The target was an N-acetylmuramoyl-L-alanine amidase from Bacteroidales: MRPTDIRYIVVHCSATRASQSYSPEALERDHRARGFRSAGYHFYIRRSGAIIPLRPLEQIGAHARGYNRSSYGVCYEGGLDEAGRPADTRTAEQRTALRQLLEHLHTLAPQATILGHRDLSPDRNGDGRITPDEWIKLCPCFDAQREYHDISISPISHATE

The starting binder was a 124-residue nanobody: DVQLVESGGGLVQAGGSLRLSCAASGFIFFAYNMYWGRQAPGKGREWVSGITQDGSDTAYASSVKGRFTISRDNAKNTLYLQMNNLKPEDTALYYCARRLGAELERSVDPFDHWGQGTQVTVSS

Predicted starting complex, target first:
């Protein structure tokens, strides 16, 4: 993939609890067990805020069916409360790291829109509506499209108006 | 395109100093552990030094420890190698490299990308 091919920067969560350590090695192993050649995300953000490169940006990811050829995939460790329910579990360090990383990725691909995984519903391409089944995934357990809208519309990605 | 462009090489007398630079573009520089390697004529690649993404930890080959200092400037997307007290055996093509994953490795394998290099020649 070239940066000019990128239309989306997609935010995911690992669907893990704060008490659950989900190492980059475990994530890689689990994705290989699903038949992927390597981890499907380009970056993984630990609860500490550490940013881990998993797949080179020039390679097609395996994180969003139908969108992998035109997107970067960014996953943060978390997304479940201690009862295993969907929740915005991002640490302060993760919030800082996500924003920093997304700003830099958008500088590389200024035409890209930052979205949550849940925003890439199949019905979104048909009639602009998202069915209840598509919302069941709830990934990344916060509204990434709204939170990062300011980055998506950056003057660098939009020629002077 | 991912680019790593080395500069600052040259001819220097033994005991001299050089500062190498590696300009990075086309990737998220601050997210990568970065490395210097070298290759002498007719020899394989040798791991020289590595630095963590935030610069909090560094590592050196025993042959250069105490003489070379790796550093990075994430605001400028640049990696550096300060080489002091140069010896004829330091003569090599020096290249910077990046690697996936979290841990600082102490070998040339497996780098996933490297530059074309800058020649350092140390005369006696």
């Amino acid at each position: 993939m070239r940066p000019t091919d990128i239309r989306y920067i997609v935010v995911h969560c690992s669907a893990t609890r704060a008490s659950q350590s989900y190492s980059p090695e475990a994530l890689e192993r689990d994705h290989r067990a699903r038949g992927f050649r390597s981890a499907g995300y380009h970056f993984y953000i630990r609860r500490s805020g550490a940013i881990i490169p998993l797949r080179p940006l020039e390679q097609i990811g395996a994180h969003a069916r139908g969108y992998n050829r035109s997107s970067y995939g960014v996953c943060y460790e978390g997304g479940l409360d201690e009862a295993g329910r969907p929740a915005d579990t991002r640490t302060a360090e993760q919030r800082t790291a996500l924003r920093q990383l997304l700003e830099h990725l958008h500088t590389l691909a200024p035409q890209a829109t930052i979205l949550g995984h849940r925003d890439l519903s199949p019905d979104r391409n048909g009639d602009g509506r998202i069915t209840p089944d598509e919302w069941i995934k709830l990934c990344p357990c916060f509204d990434a499209q709204r939170e990062y809208h300011d980055i998506s519309i950056s003057p660098i990605s939009h020629a002077t108006e | 395109d991912v680019q790593l462009v080395e500069s600052g090489g040259g001819l220097v007398q033994a005991g001299g100093s050089l500062r190498l630079s590696c300009a990075a573009s086309g990737f998220i520089f601050f997210a990568y552990n970065m490395y210097w390697g070298r290759q002498a004529p007719g020899k394989g690649r040798e791991w020289v030094s590595g630095i963590t993404q935030d610069g909090s930890d560094t590592a050196y080959a025993s042959s250069v420890k105490g003489r070379f200092t790796i550093s990075r400037d994430n605001a400028k997307n640049t990696l550096y190698l300060q080489m002091n007290n140069l010896k004829p055996e330091d003569t090599a093509l020096y290249y910077c490299a990046r690697r996936l994953g979290a841990e600082l490795e102490r070998s040339v394998d497996p780098f996933d990308h490297w530059g074309q290099g800058t020649q350092v020649t140390v005369s006696s």

The site comprised target strand residues, including Phe43 and Ile51 to Pro53, the loop from Leu54 to Glu58, and a helical face around Leu101 and His104. Binder CDR1 covered the helix and strands, and binder Gln53 in CDR2 hydrogen-bonded to the backbone of target Ile51. CDR3 lay along the strand and loop, where binder Arg98 formed a salt bridge with target Glu58. Numbering is sequential along each chain and follows no antibody scheme. All structures were computed, so every binding effect is a prediction rather than a measurement.

The first mutant, bearing L100I and A102R, was predicted to bind far worse than the starting design. Binder Leu100 had rested against target Pro53 through Pro56, and binder Ala102 against target Ile52. The mutant could not be placed reliably, so neither change could be singled out.

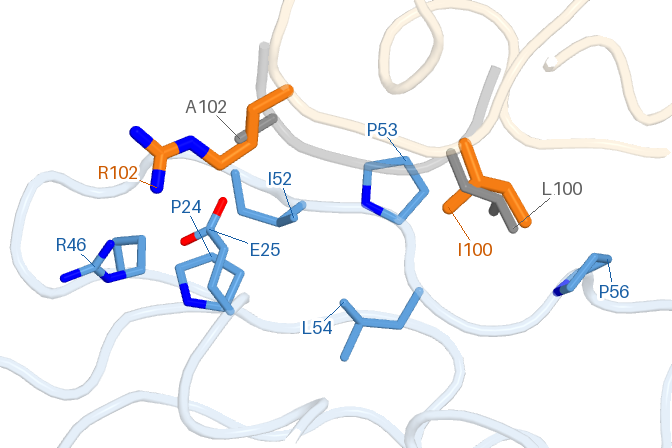
L100I and A102R are shown near target Ile52, Pro53 and Pro56, with old side chains gray, new ones orange and target residues blue. Throughout, dashed lines are the polar contacts of just the one model drawn; the description keeps to bonds found in a majority of the models.

Given I28V and R99G, the model expected greatly diminished binding. The shorter binder Val28 kept target Phe43, Leu101, His104 and Leu105 but no longer reached Leu108. Binder Arg99 had only grazed target Pro53, yet its neighbor Leu100 now lost target Pro53, Leu54 and Arg55. A flexible glycine at position 99 may have loosened CDR3.

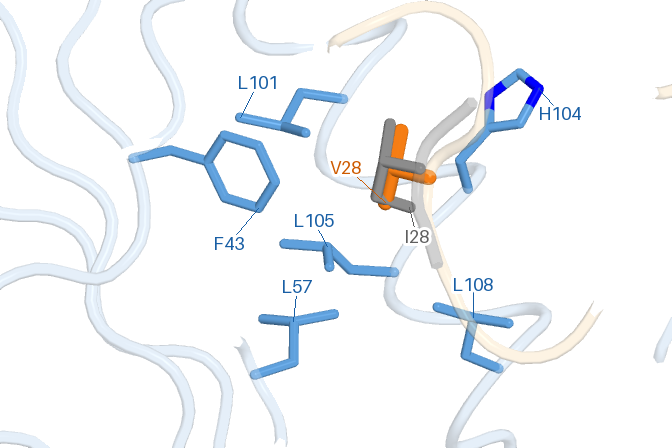
I28V is shown with target Phe43, Leu101, His104, Leu105 and Leu108.

The mutant with F30N and L100I was expected to bind far less avidly than the starting design. Binder Phe30 had lain against target Ile51, Gln100 and His104, and no dependable binding arrangement emerged for the mutant. A small polar asparagine may have replaced the ring poorly, although the reshaped side chain at position 100 could also have been responsible.

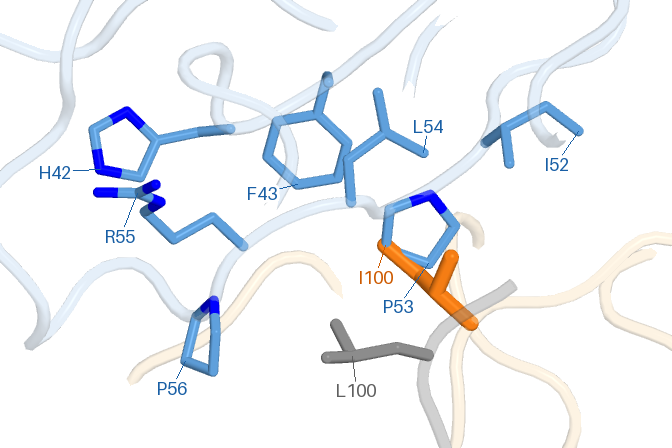
L100I is laid onto the earlier design's pose near target Pro53 through Pro56.

Incorporating Y32I and A102W sharply reduced predicted affinity. Binder Tyr32 had contacted target Pro53, a typically favorable pairing of an aromatic ring with proline. Losing that ring or crowding target Ile52 with tryptophan might explain the result, but the mutant's position was too uncertain to tell.

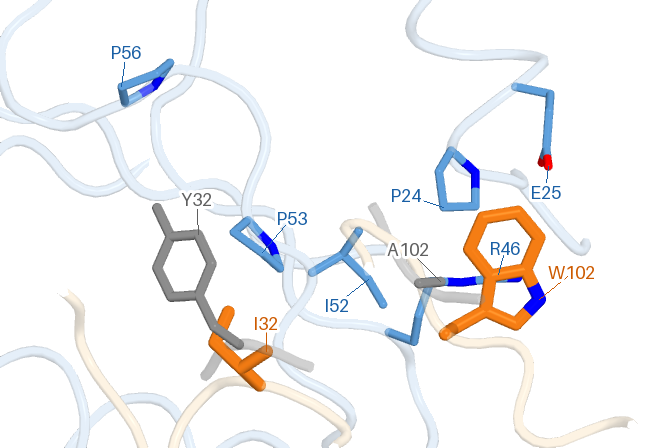
A102W and Y32I are shown with target Pro24, Ile52, Pro53 and Pro56.

The binder bearing Q53R and A102T adhered far worse than the starting design in the model. These changes replaced the glutamine bonded to the backbone of target Ile51 and introduced branching where alanine had met target Ile52. No trustworthy complex was obtained, leaving the cause unresolved.

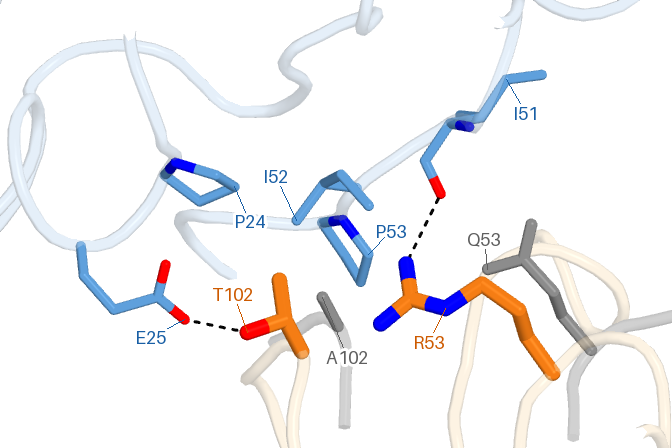
A102T and Q53R are shown with target Ile51, Ile52 and Pro53.

With I28P and A102G, the model expected improved binding, and both changes were carried forward. Binder Pro28 retained target Phe43, Leu101 and His104 but gave up Leu105 and Leu108, while binder Gly102 only brushed target Ile52. Nearby, binder Phe27 gained a backbone hydrogen bond to target His104, binder Phe30 reached target Leu101, and binder Tyr32 replaced Ala31 against target Phe43. Proline may have set CDR1 in a better-fitting shape, although its contribution was not isolated.

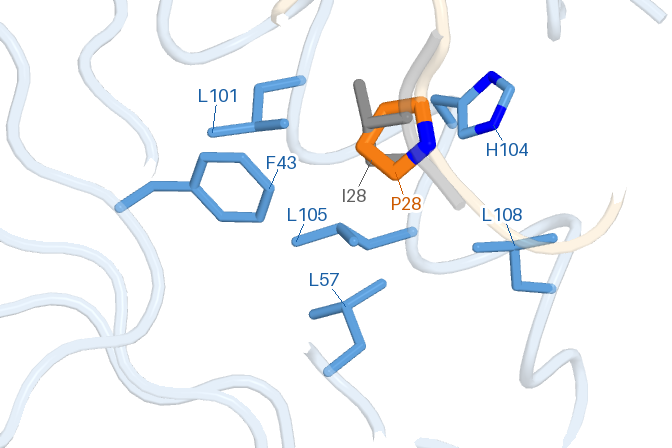
I28P is shown with target Phe43, Leu101, His104 and Leu108.

The mutant with G101L and D112T was predicted to bind far less avidly than the best design so far. Binder Gly101 had shared a backbone hydrogen bond with target Pro53, whereas binder Asp112 had scarcely met target Pro56. Leucine may have hindered the close backbone approach, but there was no reliable complex to confirm this.

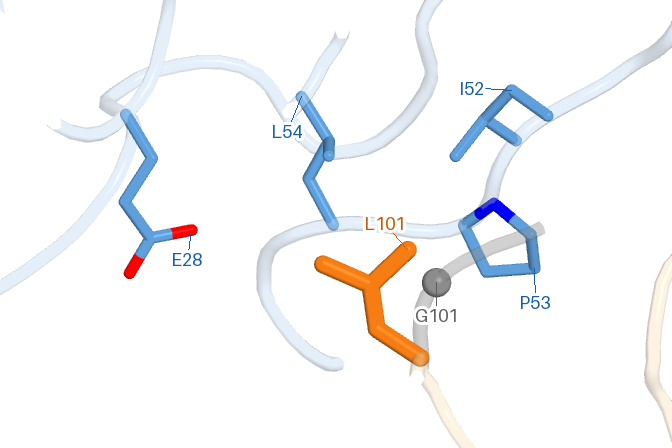
G101L is shown with target Glu28, Ile52, Pro53 and Leu54.

Introducing P28V and G102Q greatly lowered computed affinity. Binder Val28 touched the same target residues as proline, and binder Gln102 settled against target Ile52. However, binder Gly101 lost its hydrogen bond to target Pro53, binder Leu100 lost target Arg55, and binder Phe30 lost target Leu101. The added packing apparently did not make up for these losses.

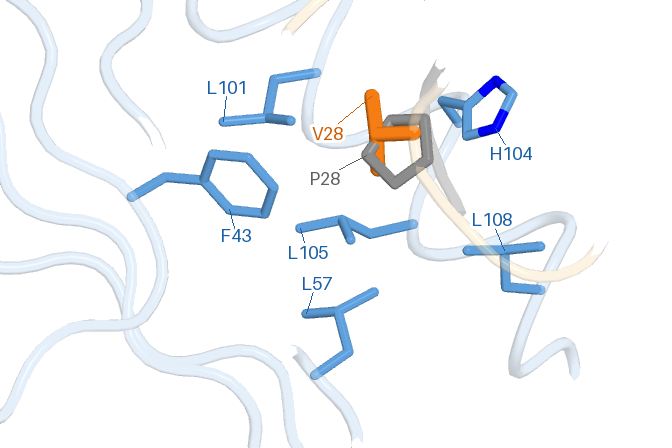
P28V is shown with target Phe43, Leu101 and His104.

The mutant bearing Y32L and R98G was predicted to hold the target far more weakly than the best design so far. It lacked both the ring that had met target Phe43 and Pro53 and the positive charge paired with target Glu58. Either loss could have mattered, and the model found no convincing placement.

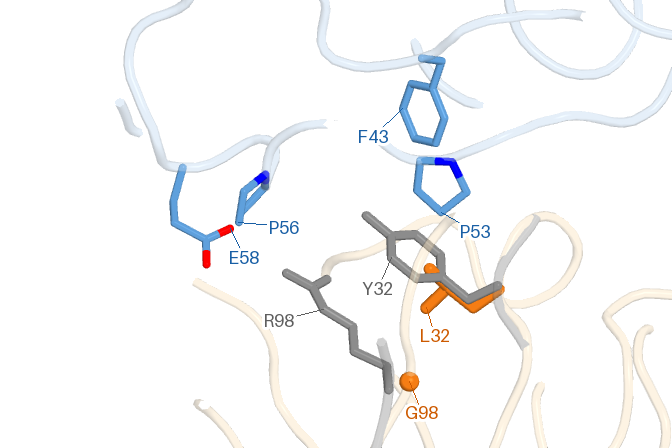
Y32L and R98G are laid onto the earlier design's pose near target Phe43, Pro53 and Glu58.

Given P28H and F30T, expected binding was much diminished. Binder Pro28 and Phe30 had together covered target Phe43, Ile51, Gln100, Leu101 and His104. More polar side chains plausibly suited this largely hydrophobic patch less well, although their contacts could not be established.

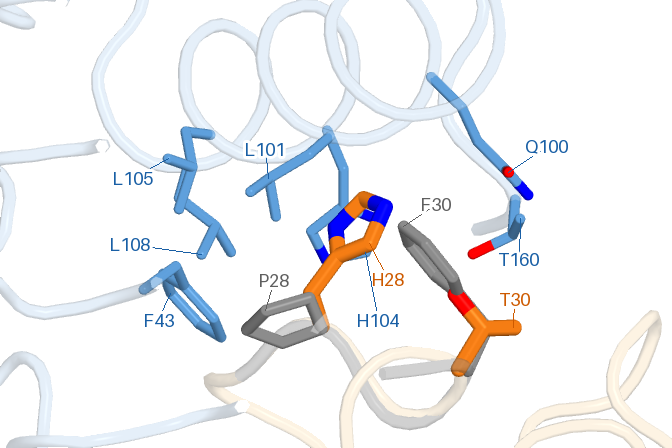
P28H and F30T are laid onto the earlier design's pose near target Phe43, Gln100, Leu101 and His104.

The binder with R98N and L100F was expected to bind far less avidly than the best design so far. Asparagine could not supply a salt bridge to target Glu58, and phenylalanine may have been too bulky for leucine's place along the target loop. Both explanations remained tentative because the mutant's orientation was uncertain.

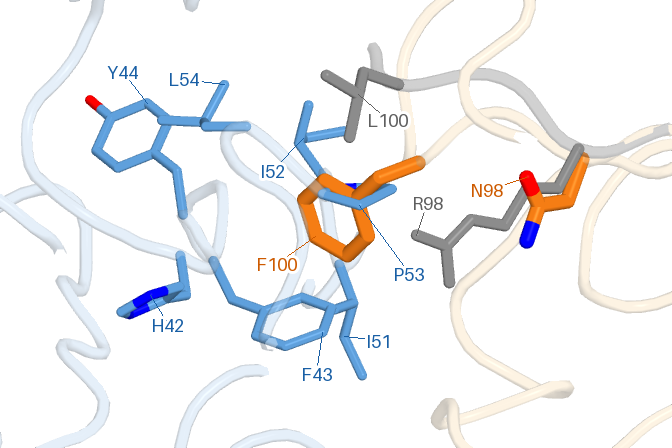
L100F and R98N are laid onto the earlier design's pose near target Phe43, Pro53 and Leu54.

Incorporating G26V and G101M markedly reduced modeled affinity. Binder Gly26 had just grazed target Leu108, whereas valine met target Pro3. Binder Met101 kept the backbone hydrogen bond to target Pro53 and added packing against target Pro24, Ile52 and Leu54. Yet binder Phe27 lost its hydrogen bond to target His104, and binder Leu100 lost target Arg55, suggesting that replacing the glycines disturbed their neighbors.

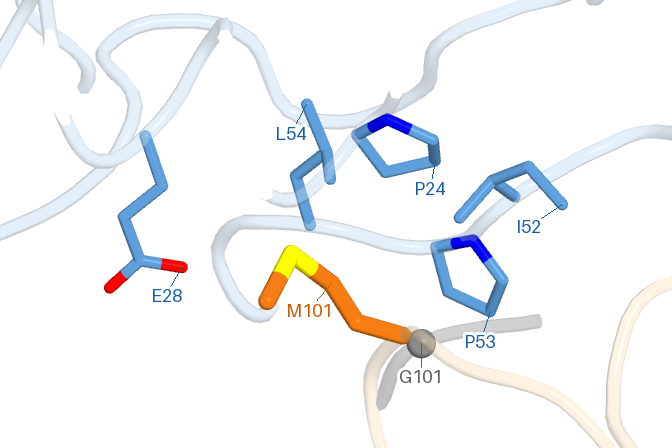
G101M is shown with target Pro24, Ile52, Pro53 and Leu54.

The mutant bearing R99A and D112F was predicted to bind better than the best design so far, and both changes were kept. Binder Ala99, like arginine, only skimmed target Pro53. Binder Phe112 rested against target Pro56, which aspartate had hardly reached. This pairing of ring and proline offered a plausible explanation, though R99A may also have contributed.

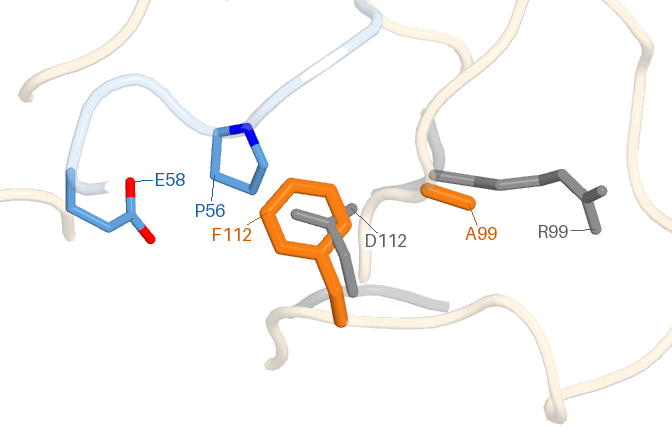
D112F and R99A are shown with target Pro56 and Glu58.

Given E105V and P110S, the model expected binding to improve on the best design so far, and both changes were retained. Neither binder position made lasting contact with the target before or after, so the contacts did not explain the gain. An indirect effect on CDR3 shape was possible.

{FIG14 }One mutant preceded that pair and was built on the design that had just gained R99A and D112F. With D54S and G102E, it was predicted to bind far less avidly than that design and was discarded. Binder position 54 made no lasting target contact in either form. Where glycine had only brushed target Ile52, binder Glu102 met target Pro24 and Ile52 and formed a salt bridge with target Arg46. However, it also approached the like-charged target Glu25, and binder Leu100 lost target Leu54 and Arg55, costs that apparently outweighed the gains.

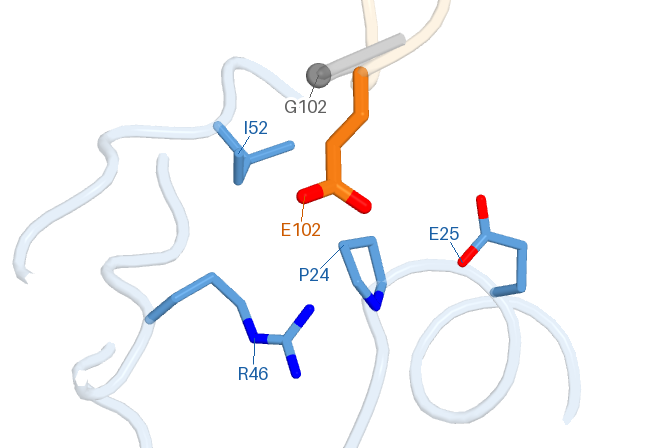
G102E is shown with target Pro24, Glu25, Arg46 and Ile52.

E105V and P110S therefore produced their predicted gain in a binder that still carried Asp54 and Gly102.

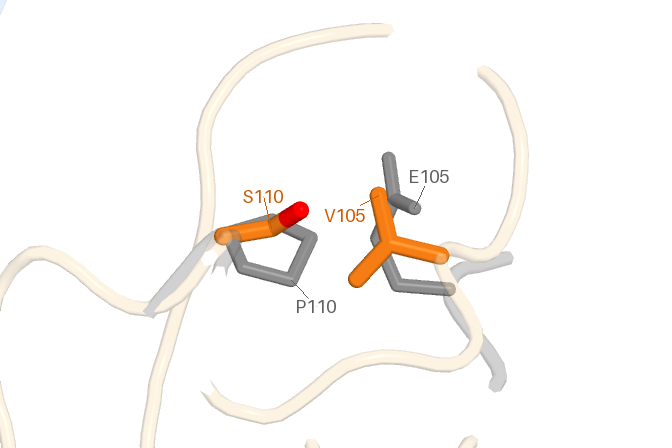
E105V and P110S are shown with no target residue close enough to be drawn.

The best design overall combined I28P, R99A, A102G, E105V, P110S and D112F, had a confidently modeled interface, and was predicted to bind far better than the start: DVQLVESGGGLVQAGGSLRLSCAASGFPFFAYNMYWGRQAPGKGREWVSGITQDGSDTAYASSVKGRFTISRDNAKNTLYLQMNNLKPEDTALYYCARALGGELVRSVDSFFHWGQGTQVTVSS

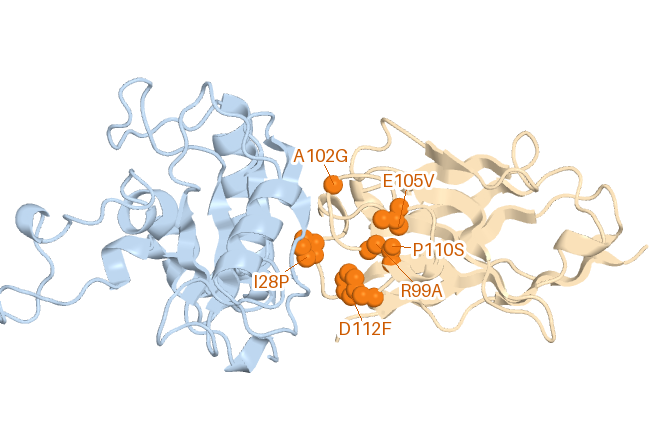
The final complex is shown with the target pale blue, the binder pale orange and side chains that differ from the start as orange spheres.

The predictions favored compact Pro28 and Ala31 with aromatic Phe30 and Tyr32 in the binder, covering the target's helix and strands. Hydrogen bonds ran from the binder's Phe27 backbone to target His104 and from binder Gln53 to the backbone of target Ile51. In CDR3, they favored Leu100 along the target loop, Gly101 bonded to target Pro53, a minimal residue at position 102, and aromatic Phe112 against target Pro56. Binder Arg98 was retained, although its salt bridge was not among the final contacts. The predictions disfavored mutants with polar replacements at binder position 30, nonaromatic ones at 32, or larger side chains at 101 and 102, particularly when Leu100 lost its packing. Because changes came in pairs, each preference remained an inference.